# Side-chain replacements in a nanobody directed at a putative integron gene cassette protein

The target is a putative integron gene cassette protein from bacteria, and the sequence used may represent a single domain of it.

Target sequence: MQNNDGIGLMNDTKWDELRIAMYEYPQTLMWRTKDIENGYISEWDAEWYYHFRPSLNSYKTIEWVEILIDDEQTKQEIIKILKKIHVPGEVEETIIRVYGYAKDKYVDYI

The binder is a nanobody (VHH), with this starting sequence: QVQLVESGGGLVQAGGSLRLSCAASGFTDRILSMHWYRQAPGKEREWVAAISWSLGLTHYADSVKGRFTISRDNAKNTVYLQMNSLKPEDTAVYYCNVRTLSPGRDFYEYWGQGTQVTVSA

Predicted starting complex, target first:
């Protein structure tokens, strides 16, 4: 695997599993991404199908995605889902962040 | 052709029970989740319950928790809504909603025709 700006932590299969799981979840969750190439952070978005959908190189530019979590029950259910997928990330008070790349730091699995 | 067929609606006295079914047929897509919605006269449609196929989760609206149970038949792409301790305010047309994933990774949403539930005082 070639790393342009860090160590790649995700593959297309895991990104697809995450996208499908977020769409399947009965409550619509907001997300935003950071672009690994230019550092741009997107606005919060609710559209998992049309906007988080992969296009040519779409997943490859994701340094991280943040998922906005607004209550404890939802947080615990999403943590269980992400543990099943086995994704690298961090759980914070109001967000869960999943990393596509490790840049200058260690990133553990959720 | 893709079809959703709801059944099991009817007239019941308050405190009674009904079991709704939603049979999904003709799908070539992977079913992700199935939902029940309801719409009472003069009101907006409201979500009632959902079951996910792969996540192992069931969710309920607060107004039905403890009284309604969603379940599925793993072999038949069929979902059930067991409605106990029915109240007149549960009177509505109940709709089945199915969300799918195509082989091409597209998501689709399908609605049934609805089944009437009437709960008399």
């Amino acid at each position: 695997m070639q790393n342009n700006d860090g160590i790649g932590l995700m593959n297309d299969t895991k990104w697809d599993e995450l996208r499908i799981a977020m769409y399947e979840y009965p409550q619509t969750l907001m997300w935003r991404t950071k672009d690994i190439e230019n550092g741009y952070i997107s606005e919060w978005d609710a559209e998992w199908y049309y906007h988080f959908r992969p296009s040519l190189n779409s997943y490859k530019t994701i340094e991280w995605v943040e998922i906005l979590i607004d209550d404890e029950q939802t947080k615990q259910e999403i943590i269980k889902i992400l543990k099943k997928i086995h994704v690298p990330g961090e759980v914070e008070e109001t967000i869960i962040r999943v990393y596509g790349y490790a840049k200058d730091k260690y990133v553990d699995y959720i | 052709q893709v079809q959703l067929v709801e059944s099991g609606g009817g007239l019941v006295q308050a405190g009674g029970s009904l079991r709704l079914s939603c049979a999904a047929s003709g799908f070539t897509d992977r079913i992700l989740s199935m939902h029940w919605y309801r719409q009472a006269p003069g009101k907006e449609r409201e979500w009632v319950a959902a079951i996910s196929w792969s996540l192992g989760l069931t969710h309920y609206a607060d107004s039905v928790k403890g009284r309604f149970t969603i379940s599925r038949d793993n072999a038949k792409n069929t979902v059930y809504l067991q409605m106990n301790s029915l109240k007149p305010e549960d009177t509505a047309v109940y709709y089945c909603n199915v969300r799918t994933l195509s082989p091409g990774r597209d998501f689709y949403e399908y609605w049934g025709q609805g089944t009437q539930v009437t709960v008399s005082a």

Residues are numbered sequentially along each chain, not by an antibody numbering scheme. The site comprises helical target residues, including Ile20, Tyr23, Glu24, Glu77 and Ile81, and loop residues, including Tyr25, Pro26 and Tyr49. In the starting design, CDR2 hydrogen bonds to Glu24 and Glu77 and packs against Tyr25, Pro26 and Ile81. CDR1 meets Tyr23 and Glu24, while CDR3 covers Asp16, Arg19, Ile20, Tyr23 and Tyr49.

All structures and effects described here come from computational prediction of the interface, and none has been measured. Each mutant is built on, and compared with, the best design so far, called the current lead.

## 1. Mutant S52A

Binder Ser52, in CDR2, packs against target Glu24, and S52A removes its hydroxyl. Predicted binding is far weaker, and the starting design remains the current lead. The mutant has no reliable modelled pose. The single contact made by serine does not explain so large an effect from so small a change.

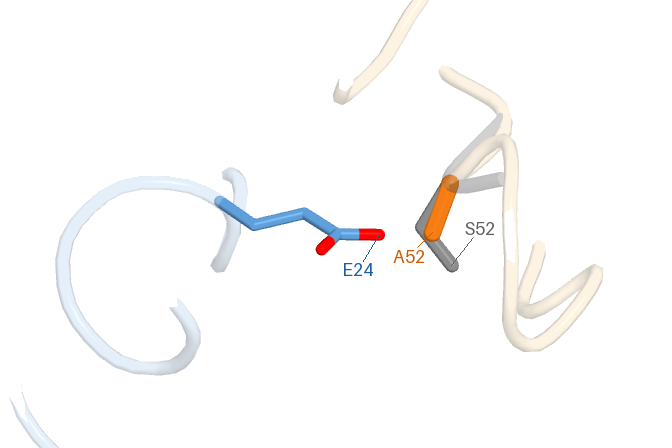
S52A beside target Glu24, with the mutant overlaid on the earlier pose, the old side chain in gray, the new one in orange and the target in blue. In every panel, a dashed line is a polar contact in that particular model; the description keeps to bonds found in a majority of the models.

## 2. Mutant T58I/D106F

Binder Thr58, in CDR2, makes no persistent target contact, whereas Asp106, in CDR3, both hydrogen bonds to and packs against target Tyr49. Predicted affinity increases, and T58I/D106F becomes the current lead. Ile58 also stays clear of the target, and Phe106 packs against Tyr49 without the hydrogen bond. An aromatic ring may suit the tyrosine better than a carboxylate that is costly to desolvate, although an indirect contribution from Ile58 cannot be excluded.

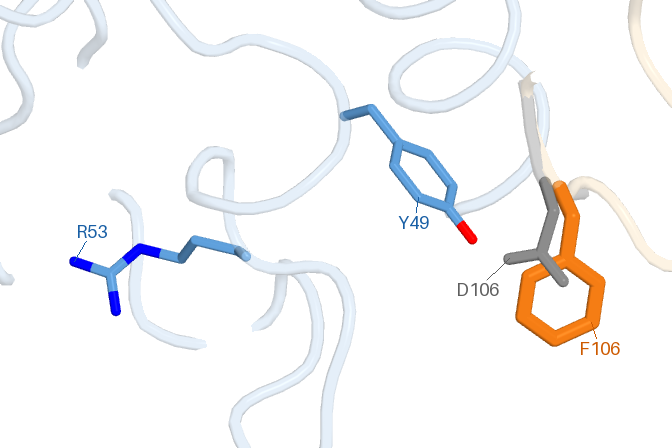
D106F with target Tyr49 and Arg53.

## 3. Mutant R105Y/F107R

In the binder's CDR3, Arg105 forms a salt bridge with target Asp16, and Phe107 lies against target Ile20, Tyr23 and Tyr49. The mutant is a much poorer predicted binder and is not retained. No dependable pose emerges. Placing a charge on a largely hydrophobic patch is a plausible cause, but the two replacements cannot be separated.

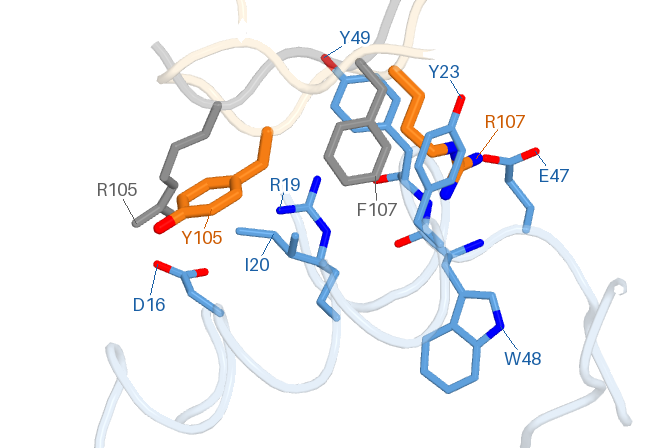
R105Y/F107R overlaid on the earlier pose, near target Asp16, Arg19, Ile20, Tyr23 and Tyr49.

## 4. Mutant H59I/R99F/F107Y

Binder His59, in CDR2, packs against target Tyr25, Pro26 and Gln27 and hydrogen bonds to Gln27 and Glu77. In CDR3, Arg99 rests on target Tyr23, and Phe107 on Ile20, Tyr23 and Tyr49. Predicted affinity is far lower, so the current lead stands. The binder cannot be placed with confidence. Isoleucine cannot reproduce the hydrogen bonds of histidine, which may matter, though either CDR3 replacement could also be responsible.

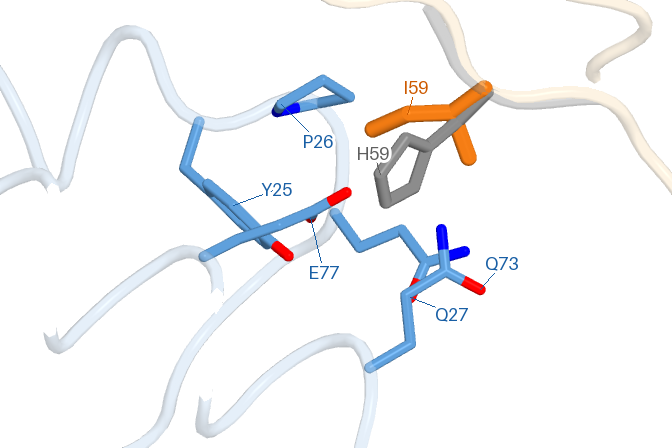
H59I overlaid on the earlier pose, with target Tyr25, Pro26, Gln27 and Glu77.

## 5. Mutant L32I/F106M

Binder Leu32, in CDR1, contacts target Tyr23 and Glu24, while Phe106 contacts target Tyr49. Although both positions remain hydrophobic, predicted binding is much weaker and the mutant is discarded. Its pose is uncertain. Shape may count for more than hydrophobicity here, since isoleucine branches closer to the backbone than leucine and methionine lacks a flat ring.

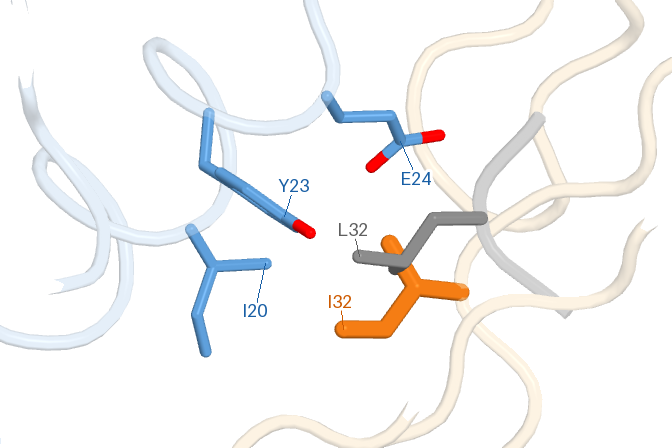
L32I with target Ile20, Tyr23 and Glu24.

## 6. Mutant R99Q/F106W

This pair alters two CDR3 residues that lie against target tyrosines, Arg99 on Tyr23 and Phe106 on Tyr49. Predicted affinity decreases sharply, leaving the current lead unchanged. No convincing complex is modelled. Glutamine offers less reach than arginine and no charge, and tryptophan needs more room than phenylalanine, so either might disturb the loop.

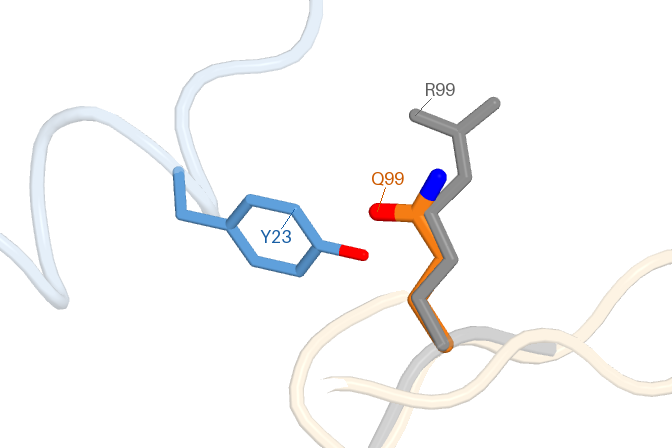
R99Q overlaid on the earlier pose, beside target Tyr23.

## 7. Mutant R105H

R105H replaces only the CDR3 arginine that packs against target Asp16 and forms a salt bridge with it. Predicted affinity is essentially unchanged, and the current lead keeps Arg105. His105 merely grazes target Asp16, Arg19, Ile20 and Tyr49. The salt bridge therefore appears to contribute little, as is common for ion pairs that compete with water.

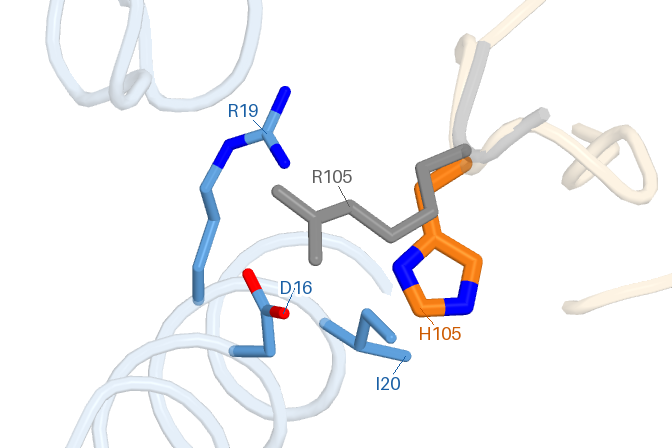
R105H with target Asp16, Arg19 and Ile20.

## 8. Mutant S52T/S54T/F107N

In CDR2, binder Ser52 packs against target Glu24, and Ser54 hydrogen bonds to it through both backbone and side chain. Phe107 covers target Ile20, Tyr23 and Tyr49. The result is a far poorer predicted binder, which is set aside. It has no well-defined pose. The added methyl groups may crowd the loop around Glu24, or a polar asparagine may be ill suited to the hydrophobic patch.

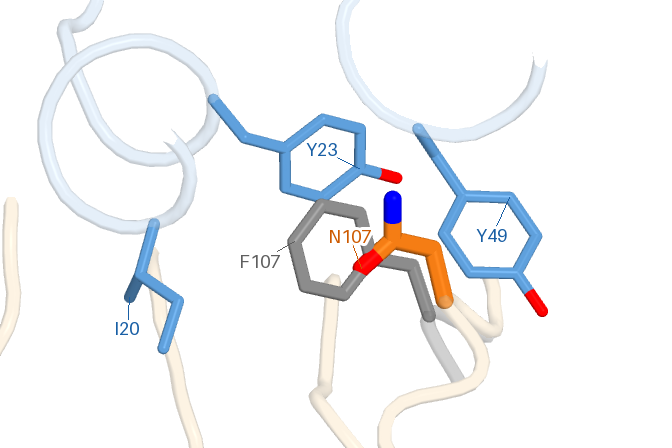
F107N overlaid on the earlier pose, with target Ile20, Tyr23 and Tyr49.

## 9. Mutant L32T/R99M/R105L

Binder Leu32 contacts target Tyr23 and Glu24, Arg99 also contacts Tyr23, and Arg105 pairs with target Asp16. Predicted binding is again far weaker, and none of the replacements is kept. The prediction settles on no reliable arrangement. Because R105H gives up the salt bridge without penalty, altered packing around Tyr23 is a likelier explanation than loss of that ion pair, although no replacement is isolated.

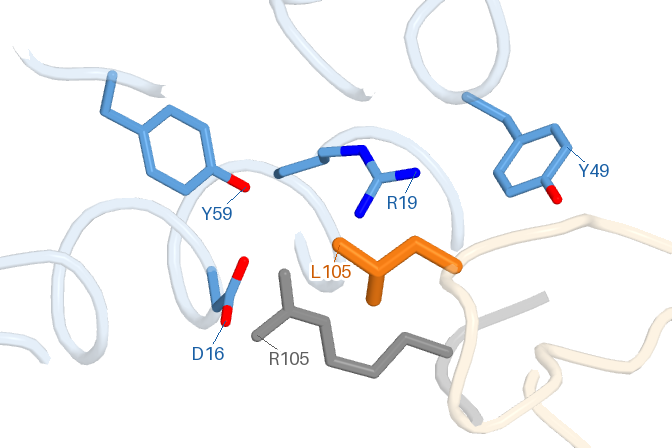
R105L overlaid on the earlier pose, with target Asp16, Arg19, Tyr49 and Tyr59.

## 10. Mutant L101F/R105I

Within CDR3, Leu101 packs against target Ile20 and Arg105 bridges to target Asp16. Predicted affinity is lower, and the current lead is retained. Phe101 still meets Ile20, while Ile105 lies against Asp16 and Arg19. The larger ring reaches no additional target residue, and isoleucine offers no polar partner to its charged neighbours; either feature could account for the decline.

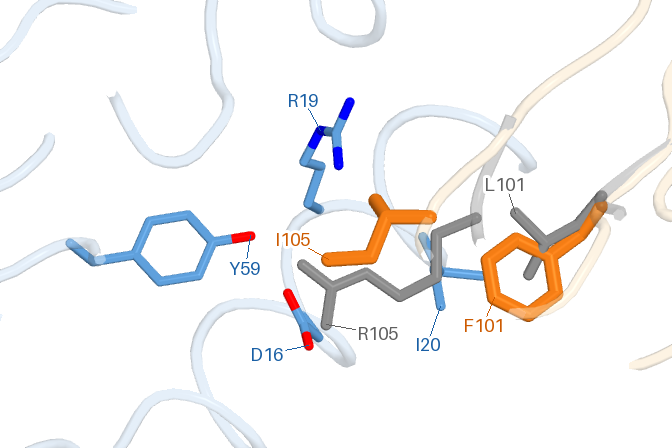
L101F/R105I with target Asp16, Arg19, Ile20 and Tyr59.

## 11. Mutant S52V/S54D/R99Q

Binder Ser52 and Ser54 respectively pack against and hydrogen bond to target Glu24, and Arg99 rests on target Tyr23. Predicted affinity decreases greatly, so the mutant is dropped. No trustworthy pose is obtained. Aspartate at position 54 would replace a hydrogen-bond donor with a negative charge next to glutamate, making repulsion a reasonable suspect. The bulk of Val52 and the change at position 99 may also contribute.

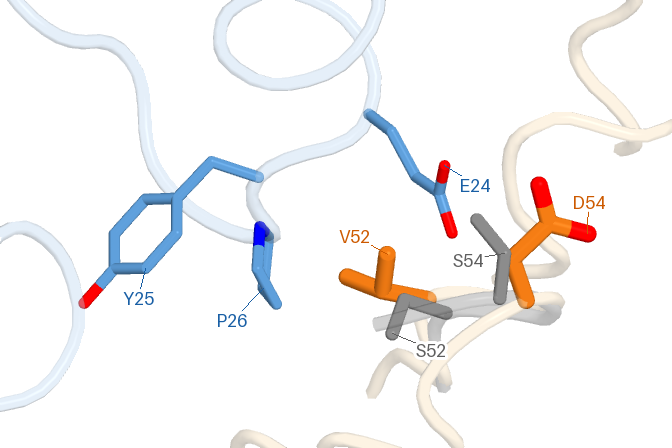
S52V/S54D overlaid on the earlier pose, with target Glu24, Tyr25 and Pro26.

## 12. Mutant S33A

Binder Ser33, in CDR1, has only marginal contact with target Glu24. With alanine in its place, predicted binding is stronger, and S33A joins T58I/D106F in the current lead. Ala33 is similarly peripheral, and binder His59 loses its packing against target Gln27. The gain belongs to this one replacement, but the contacts do not explain it; an effect on loop conformation is possible.

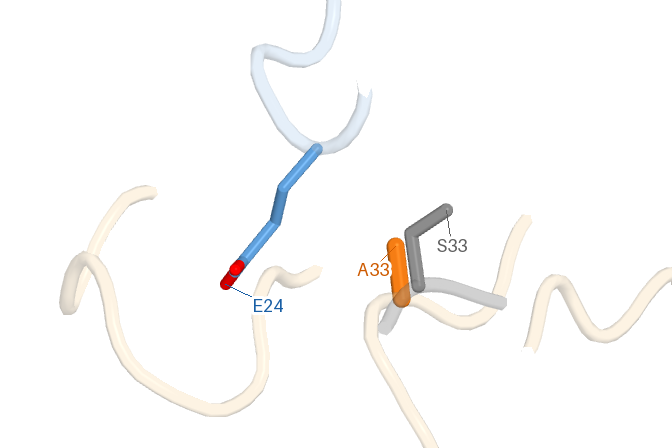
S33A beside target Glu24.

## 13. Mutant S52A/W53I/F107A

In CDR2, Ser52 packs against target Glu24 and Trp53 hydrogen bonds to it through the backbone. In CDR3, Phe107 now contacts target Arg19, Ile20, Tyr23 and Tyr49. Predicted affinity is higher, and all three replacements enter the current lead.

Ala52 packs against both Glu24 and Pro26, and Ile53 preserves the backbone hydrogen bond, which needs no indole ring. Ala107 gives up Arg19 and Ile20, keeps Tyr23 and Tyr49, and gains packing and a backbone hydrogen bond with target Tyr50. Binder Leu55 extends its contacts to target Ala21 and Tyr25, and Leu101 reaches Tyr49 as Phe106 ceases to pack against it.

Smaller side chains may allow the loops to settle closer, though no single replacement can be credited. S52A alone greatly weakens predicted binding in the starting design, so its effect evidently depends on the surrounding sequence.

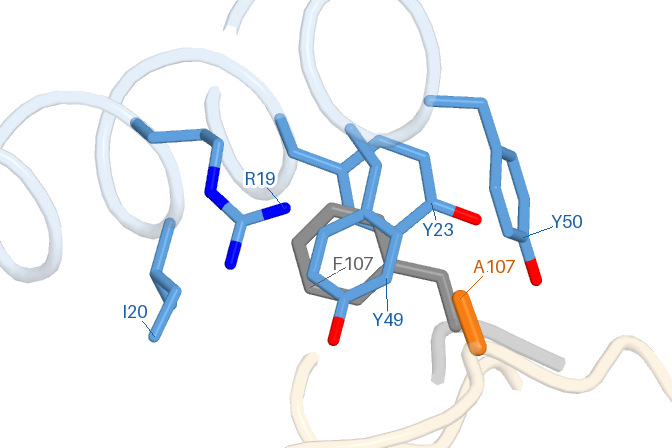
F107A with target Arg19, Ile20, Tyr23, Tyr49 and Tyr50.

## 14. Mutant A52K/L55Y

Binder Ala52 lies against target Glu24 and Pro26. Leu55, also in CDR2, packs against target Ala21, Glu24, Tyr25 and Ile81, with a backbone hydrogen bond to Glu24. This mutant is a much poorer predicted binder, and the current lead stands. The nanobody adopts a different pose, in which Lys52 hydrogen bonds to the backbone of target Tyr23 and Tyr25 and packs against Pro26, while Tyr55 only brushes Tyr23 and Tyr50. The larger residues probably do not fit the original arrangement, and the new hydrogen bonds do not appear to offset the loss of the leucine's contacts.

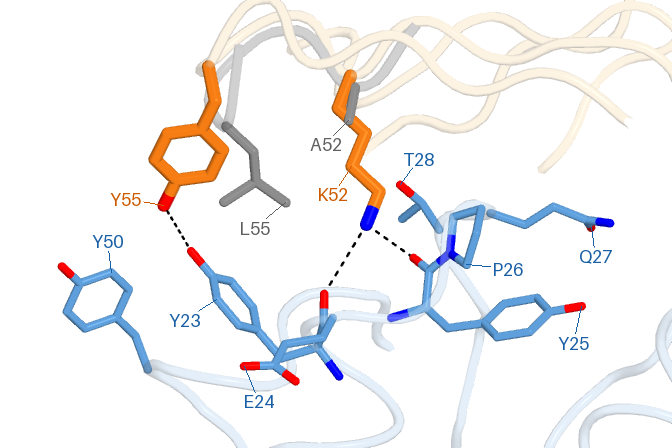
A52K/L55Y with the old binder overlaid on the new pose, near target Tyr23, Glu24, Tyr25, Pro26 and Tyr50.

## 15. Mutant A50W/R105V/F106K

Binder Ala50, in CDR2, packs against target Pro26. In CDR3, Arg105 now only skims target Tyr49, and Phe106 skims Tyr49 and Tyr50. Predicted affinity is much lower, and the mutant is not carried forward. It yields no credible pose. Since the two CDR3 residues make little contact, crowding of Pro26 by tryptophan is a plausible cause, though a change in CDR3 conformation is also possible.

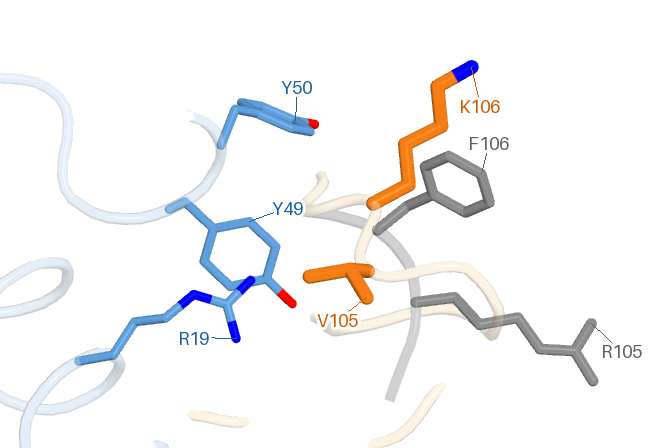
R105V/F106K with target Arg19, Tyr49 and Tyr50.

## 16. Mutant A33S/L55F/L57T

A33S restores the original serine at the margin of target Glu24. In CDR2, Leu55 contacts target Ala21, Glu24, Tyr25 and Ile81, and Leu57 contacts Tyr25 and Glu77. Predicted binding is far weaker, so the current lead is kept. The binding mode is unresolved. Earlier leads accommodate Ser33, which suggests that the leucine replacements do much of the harm: phenylalanine may be too bulky, and threonine too short to cover Tyr25.

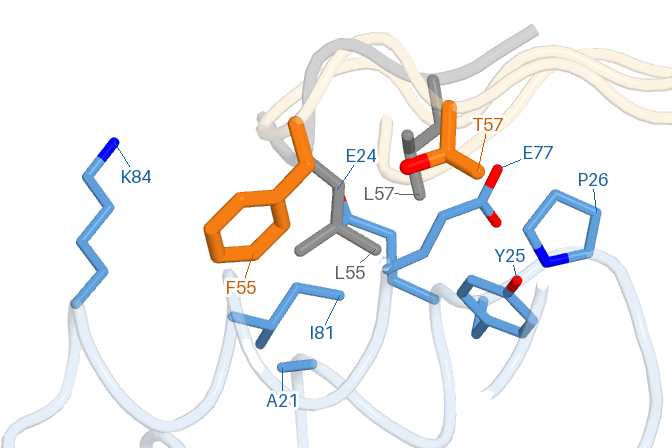
L55F/L57T with target Ala21, Glu24, Tyr25, Pro26, Glu77 and Ile81.

## The resulting design and the preferences of the site

The best design overall is mutant 13, which carries S33A/S52A/W53I/T58I/D106F/F107A relative to the start. Its predicted binding is far stronger than that of the starting nanobody, and its interface is modelled with moderate confidence.

Final sequence: QVQLVESGGGLVQAGGSLRLSCAASGFTDRILAMHWYRQAPGKEREWVAAIAISLGLIHYADSVKGRFTISRDNAKNTVYLQMNSLKPEDTAVYYCNVRTLSPGRFAYEYWGQGTQVTVSA

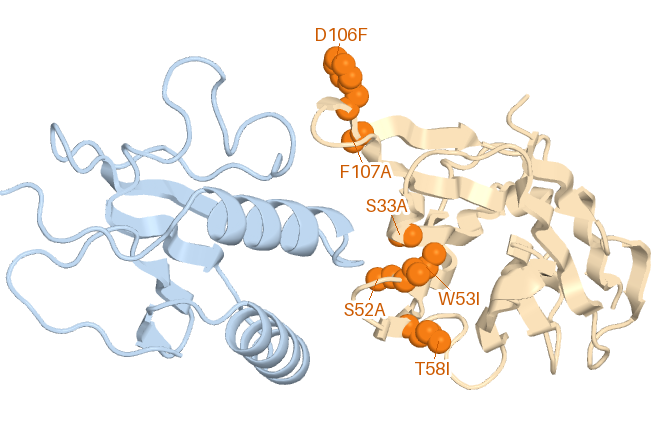
The final complex, with the target in pale blue, the binder in pale orange and the side chains that differ from the start as orange spheres.

The predictions favor an interface centred on target Glu24, which is held by backbone hydrogen bonds from binder positions 53 to 55 and by the hydroxyl of Ser54. Around it they favor alanines at binder positions 50 and 52 against target Pro26, leucines at 55 and 57 across the surface formed by Ala21, Tyr25, Glu77 and Ile81, and a hydrogen-bonding histidine at 59 facing Glu77. The target's Ile20, Tyr23, Tyr49 and Tyr50 are met by aliphatic binder residues: Leu32, Leu101 and a small Ala107, whose backbone bonds to Tyr50. Alanine is also preferred at binder position 33, whereas the salt bridge to target Asp16 appears dispensable.

The changes to avoid are inferred mostly from combined replacements and are correspondingly tentative. They include bulky residues at binder positions 50, 52 and 55, negative charge at 54, polar or charged residues at 107, and the loss of Leu32 or Arg99. Overall, the predictions favor compact, mostly nonpolar side chains that let the binder's backbone approach the target, with each replacement judged in the context of its neighbours.